# Fitting a minibinder to a DUF3347 protein

The target was a DUF3347 domain-containing protein from Bacteroidota. Its binding site consisted mostly of loops, bordered by strand and helix residues, and mixed hydrophobic side chains with charged ones, chiefly lysines.

The target sequence, which may be one domain of the protein: MKKLKMSIATMLLLAVSFINAQEKEKMKMDHKMDHGKMMDMNSDAKAEAILNDYFSLKNALVADDTKKAAQEGTKLVASLKAFDTSSYTKEQQEELADIIEDATEHAEHIAESAIDHQREHFKTLSKDITDMVAITGTKNTLYQQFCPMYDKGSAWLSTNNEIRNPYYGSRMLKCGKVQKTIQ

The starting minibinder, 71 residues long: QEPITEEELERYRELERKYEDFKENKLPESFRDGDGEFTAEEQEEFLEAMADFWDDFEEFARLREKLRRAQ

The two are predicted to dock like this:
Amino acid sequence: MKKLKMSIATMLLLAVSFINAQEKEKMKMDHKMDHGKMMDMNSDAKAEAILNDYFSLKNALVADDTKKAAQEGTKLVASLKAFDTSSYTKEQQEELADIIEDATEHAEHIAESAIDHQREHFKTLSKDITDMVAITGTKNTLYQQFCPMYDKGSAWLSTNNEIRNPYYGSRMLKCGKVQKTIQ
Amino acid sequence: QEPITEEELERYRELERKYEDFKENKLPESFRDGDGEFTAEEQEEFLEAMADFWDDFEEFARLREKLRRAQ
């Protein structure tokens, strides 16, 4: 409905922003990149940093590694706080601000919790990251994966279509199926 | 937001019963009794059983989300 229309508008905005912003935003992108070079015109570099930290966290949960998950949660907090929404529309900035605030809270809890609570927070965090990607786009193909058994159904994102479940780890590693491909 | 219809609510309740029955009858006793592990054979059998209900479980999750948003 209207929420789906926001996703469609986001995809259109990304395409238009890339085309038009490439010429007008080059000087601002150099400043935003802090390194003077924009390597990928099809994605938001800060969003990609968040995704990379999210995937590192996911992989730690897949491995049943509480300490690594806490470390990756701390890294994810930092990348979320570094996110810059200034290139988005005002409506998108409001949505992203809410998304980032919620995601940061969950990542902070993951950084401070034992694995059961880390996985509880990871469910909502995964929804937040999925919502972020619907606005920011992604450099690489992503797979939205779903296991019906954890908390009456829980999803996550992966760069690999193979199922390795972060909610159960070794206890039910192959519980899941690809629901959606995000390009 | 679209309101959930009476038909959708009845379908949701039907799917909830299927989901709970599936968990009760198909999860290995070792898994249900705490920190028990799935053997590779048990996991394979469970995933095959889950495959028969996959569409139902996806519909259950979708309707649950619609119901949550309607409240």

Nothing here was measured: every structure and every effect on binding is a computed prediction.

A script chose the substitutions, and each trial was built on and compared with the best design so far, called the template. Below, residues numbered above 100 belong to the target, and all others to the binder.

## The aromatic side chains and their neighbors

Trial 1 combined F31H and E58D, and the binder was predicted to end up binding far worse. Phe31, in the binder's second helix, had rested against the target's Tyr168, Arg171 and Met172, with a hydrogen bond from its backbone to Arg171. The smaller, more polar histidine held none of these contacts. In the third helix, Asp58 kept the glutamate's hydrogen bond to Gln179 but no longer reached Phe146. Either loss could have contributed.

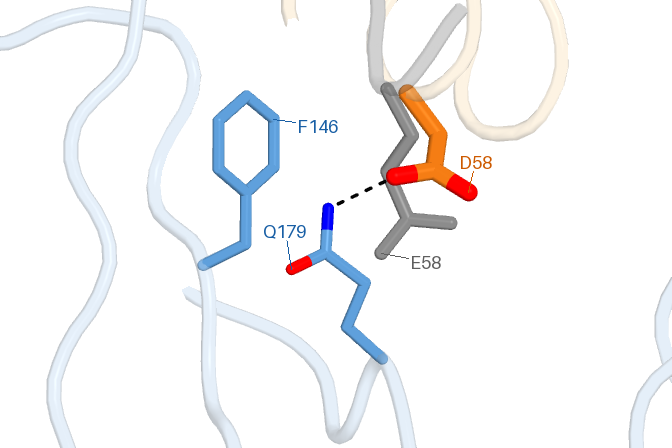
E58D near target Phe146 and Gln179, with the old binder laid onto the new pose, the old side chain gray, the new one orange and target residues blue. Only one of the repeated predictions is pictured each time, with dashes for its possible hydrogen bonds; the text goes by what most predictions agree on, which may be fewer bonds.

In trial 2, the modelled E20K and F46I variant bound about as favorably as the template, and was not adopted. Glu20 in the first helix had only grazed Lys152, and lysine there found no steady partner. Phe46 in the third helix had lain against Met149 and Met172, whereas isoleucine reached only Met172. Among other shifts, Phe31 picked up a contact with Met149, which may have compensated.

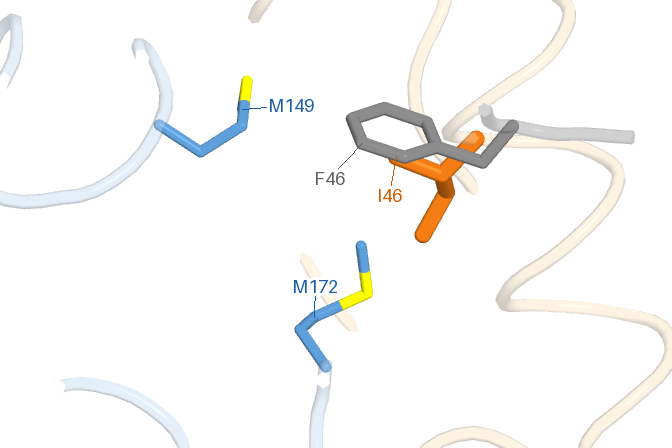
F46I beside target Met149 and Met172.

Trial 3 made F31A alone, and the prediction was strongly unfavorable. Alanine lost the contacts with Tyr168, Arg171 and Met172, and the binder's Gln43 also lost its hydrogen bond to the backbone of Lys174. A methyl group was probably too small to cover the surface that the phenyl ring had spanned.

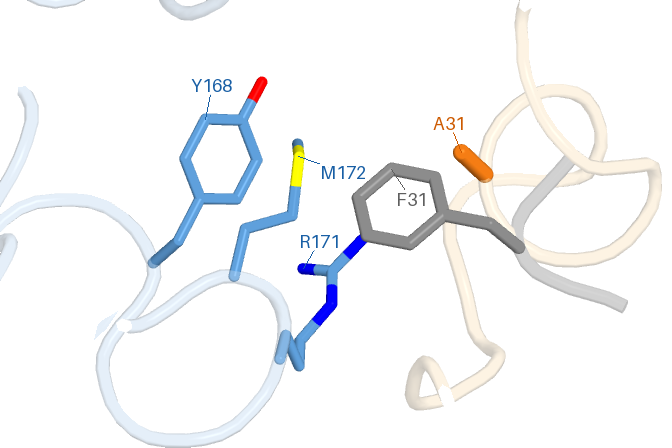
F31A facing target Tyr168, Arg171 and Met172.

With Q43E and F57N in trial 4, computed binding ended up far worse. Both positions lay in the third helix, where Gln43 had leaned on Met172 and Lys174, and Phe57 on Pro148. The variant could not be placed reliably on the target, so its contacts were unknown. Putting a charge beside a methionine and a polar amide against a proline ring were both plausible costs.

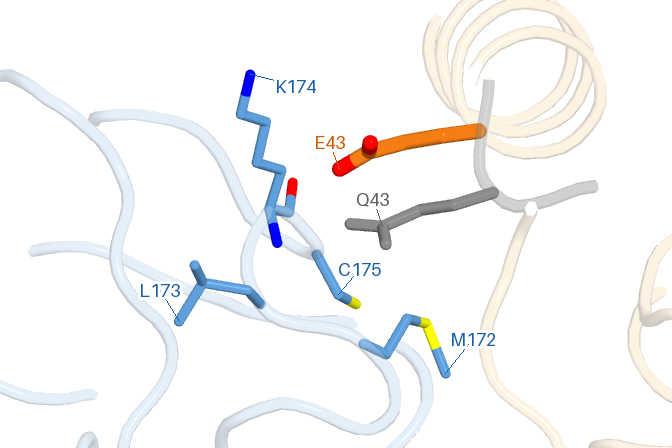
Q43E with target Met172, Leu173, Lys174 and Cys175.

In the modelled complex of trial 5, the E16W and F57L variant bound far less favorably than the template. Glu16, in the first helix, had formed a salt bridge with Lys152. Tryptophan still lay against that lysine but offered no opposite charge. Leu57 kept the contact with Pro148, while Met50 slipped off Met149 and Glu58 off Phe146. The broken salt bridge was a reasonable suspect, though the smaller side chain at 57 could also have mattered.

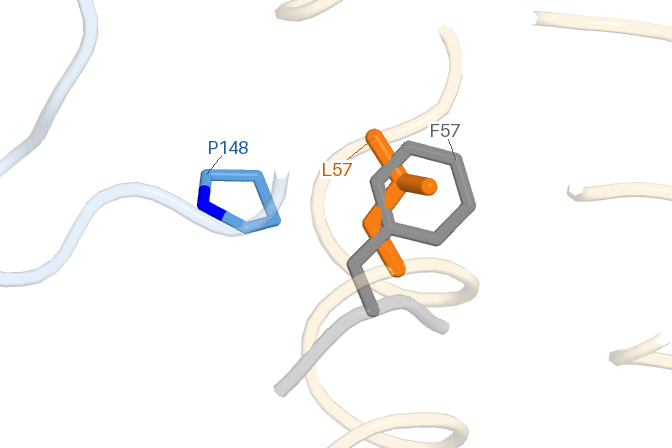
F57L next to target Pro148.

## Along the Met149 and Met172 loops

Y19I, in trial 6, was predicted to be strongly unfavorable. From the first helix, Tyr19 had hydrogen-bonded to the backbone of Pro148, Met149 and Lys152 while nestling against the latter two. Isoleucine, shorter and without a hydroxyl, made no lasting contact. Glu58 also lost Phe146 and Gln179, suggesting that the tyrosine helped seat other parts of the binder.

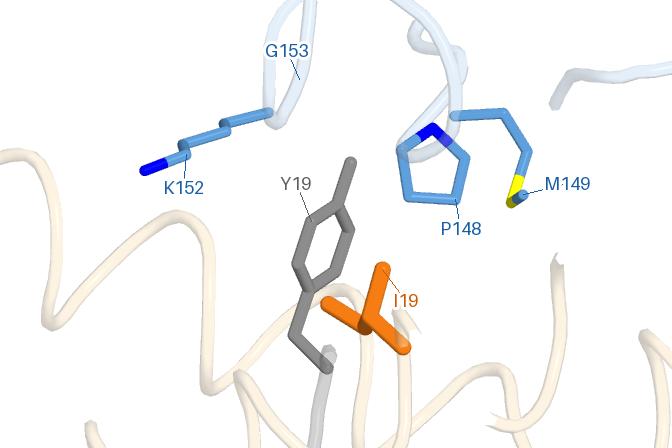
Y19I with target Pro148, Met149, Lys152 and Gly153.

As for trial 7's D21E and Q43M, the binder ended up with better predicted binding. Position 21, in the first helix, had no steady contact before or after. Met43 gave up the glutamine's hydrogen bond to the Lys174 backbone but stayed against Met172 and Lys174. Nearby packing rearranged: Phe46 gained Cys175, Met50 moved from Met149 to Gly176, and Phe57 gained Met149, while Lys23 and Trp54 each shed some contact.

A flexible, nonpolar side chain plausibly suited the target methionine and the hydrocarbon stem of the lysine, although neither substitution was tested alone. Both were carried into the new template.

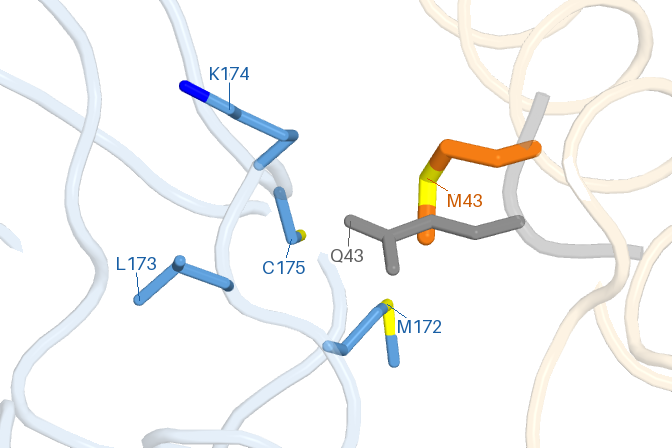
Q43M alongside target Met172, Leu173, Lys174 and Cys175.

Trial 8 paired Y19D with M43L, and the modelled variant bound far less favorably than the template. No trustworthy arrangement of the complex emerged. Aspartate lacked the ring and reach that Tyr19 had used at the Met149 loop, and branched leucine may have fitted Met172 and Lys174 differently from methionine. Trial 6 made position 19 the likelier cause, without clearing leucine.

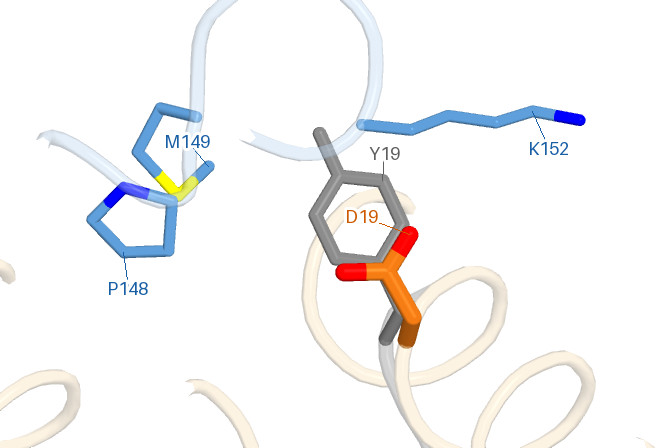
Y19D near target Pro148, Met149 and Lys152.

For F31T with E65Y, in trial 9, the prediction was strongly unfavorable. Again the binder's placement was too uncertain to read contacts from. Glu65 in the third helix had only brushed Lys127, whereas Phe31 had covered Tyr168, Arg171 and Met172. Losing that ring could have been enough, as with alanine, but the tyrosine's share was unknown.

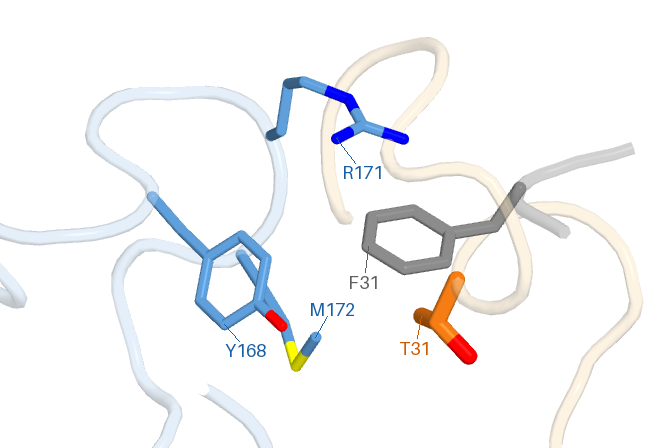
F31T with target Tyr168, Arg171 and Met172, the variant laid onto the earlier design's pose.

With Y19F and E65K in trial 10, the binder was expected to bind far worse. Phenylalanine removed the hydroxyl that had bonded to the backbone of Pro148 and Met149, and Lys65 put a positive charge at a position near Lys127. Either might have hurt, but there was no dependable model of the complex to check.

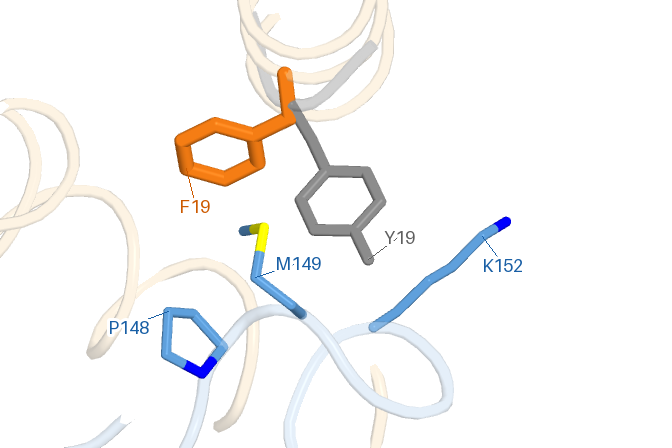
Y19F with target Pro148, Met149 and Lys152, the variant laid onto the earlier design's pose.

## Around Arg171

In trial 11, the G34I variant was computed to bind far less favorably than the template. This binder loop position only skimmed Arg171 with either residue, so its own contacts did not explain the drop. Elsewhere packing shifted both ways, including Tyr19 coming off Met149. Glycine allows backbone angles that isoleucine resists, so strain in the loop was one possibility.

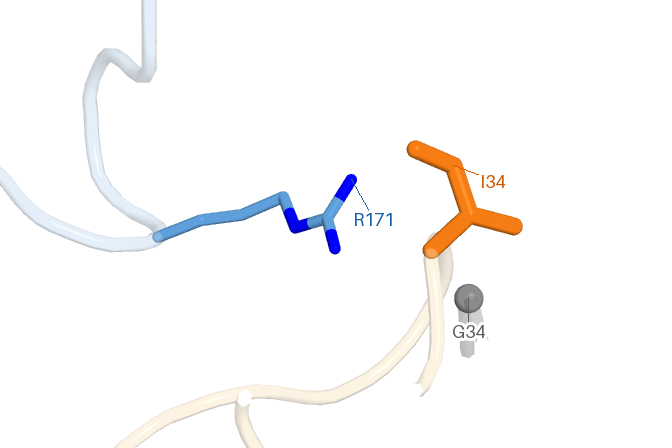
G34I near target Arg171, with the old binder laid onto the new pose.

F31V, in trial 12, came out strongly unfavorable in the prediction. Valine kept only a glancing contact with Arg171 and lost Tyr168 and Met172. Being hydrophobic was apparently not enough: together with the histidine, alanine and threonine variants, this pointed to a need for a large, nonpolar ring.

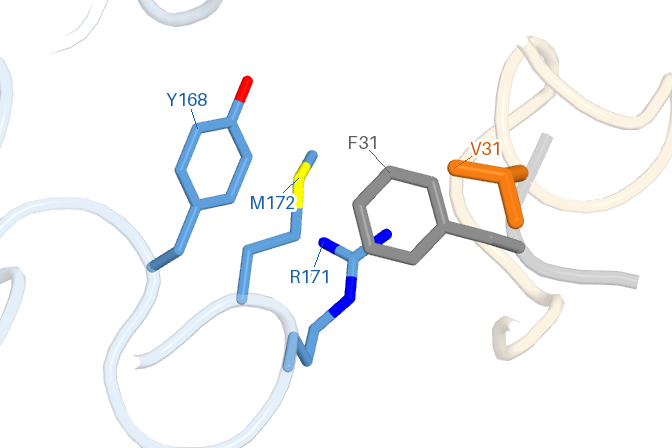
F31V facing target Tyr168, Arg171 and Met172.

## Lys152 and the binder's third helix

As for R64D in trial 13, the binder ended up binding better in the model. Arg64, in the third helix, had hydrogen-bonded to the backbone of Asp151, but its positive charge sat close to Lys123, and it lay against Lys152. Aspartate gave up that hydrogen bond and formed a salt bridge with Lys152, which also gained a hydrogen bond from the binder's Tyr12. Trading repulsion for attraction probably explained the gain, even though Arg68 now approached Lys123. R64D joined the template.

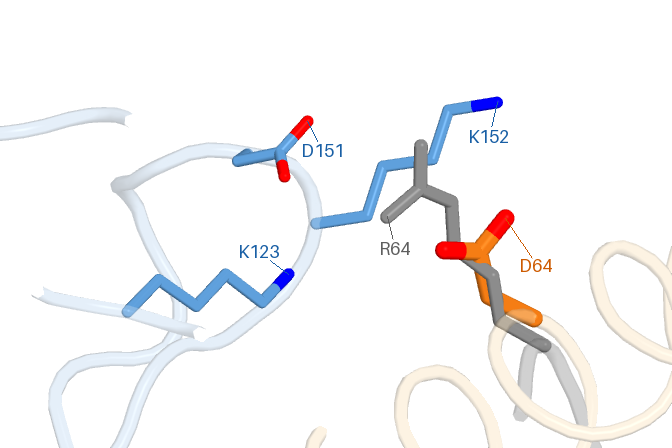
R64D among target Lys123, Asp151 and Lys152.

Trial 14 tested Y19F alone, and the modelled variant bound less favorably than the template. The ring rested on Pro148 and Met149, but the hydrogen bonds to the target's backbone vanished, as did Glu16's salt bridge with Lys152. The penalty was milder than isoleucine's had been on an earlier template, suggesting that ring and hydroxyl each contributed.

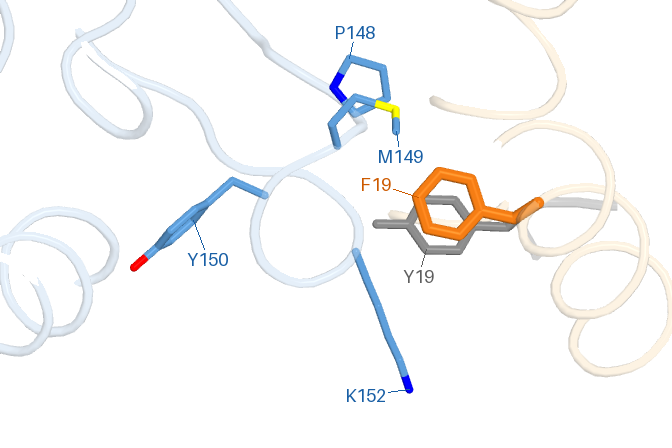
Y19F beside target Pro148, Met149, Tyr150 and Lys152.

For D52P, in trial 15, the prediction was favorable. Neither residue at this third-helix position made steady contact with the target, so the effect appeared to be indirect. The binder's loop residues Gly36 and Glu37 engaged Arg171 and Tyr19 settled against Pro148, while Phe46, Leu47 and Met50 lost some packing. Proline usually disrupts a helix, and a bend may have repositioned the loop, but the contacts did not establish this. The substitution was kept.

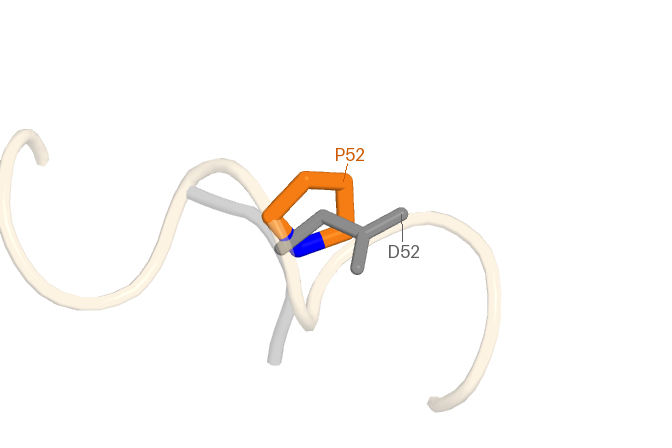
D52P, with no target residue close enough to be drawn.

## The interface as a whole

The best design carried D21E, Q43M, D52P and R64D. It was predicted to bind far better than the start, with a confidently modelled interface.

Its sequence: QEPITEEELERYRELERKYEEFKENKLPESFRDGDGEFTAEEMEEFLEAMAPFWDDFEEFARLDEKLRRAQ

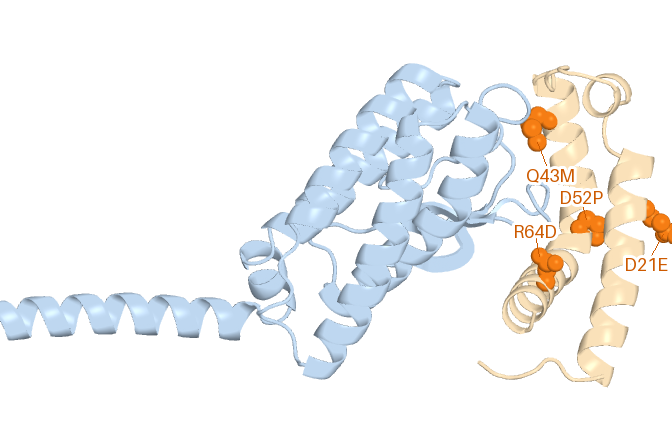
The final complex, with the target pale blue, the binder pale orange and side chains that differ from the start as orange spheres.

The predictions favored two aromatic anchors on the binder: phenylalanine at 31, spanning Tyr168, Arg171 and Met172, and tyrosine at 19, bonding to the backbone of Pro148 and Met149. They also favored aspartate at 64 facing Lys152 and, on evidence from paired substitutions only, glutamate at 16, methionine at 43 and phenylalanine at 57. Met50 and Trp54 added hydrophobic packing around Pro148 but were never varied. Proline at 52 helped in this particular scaffold.

The predictions argued against smaller or more polar residues at 31, losing the ring or hydroxyl at 19, a positive charge at 64 among the target's lysines, and a bulky, branched replacement for Gly34.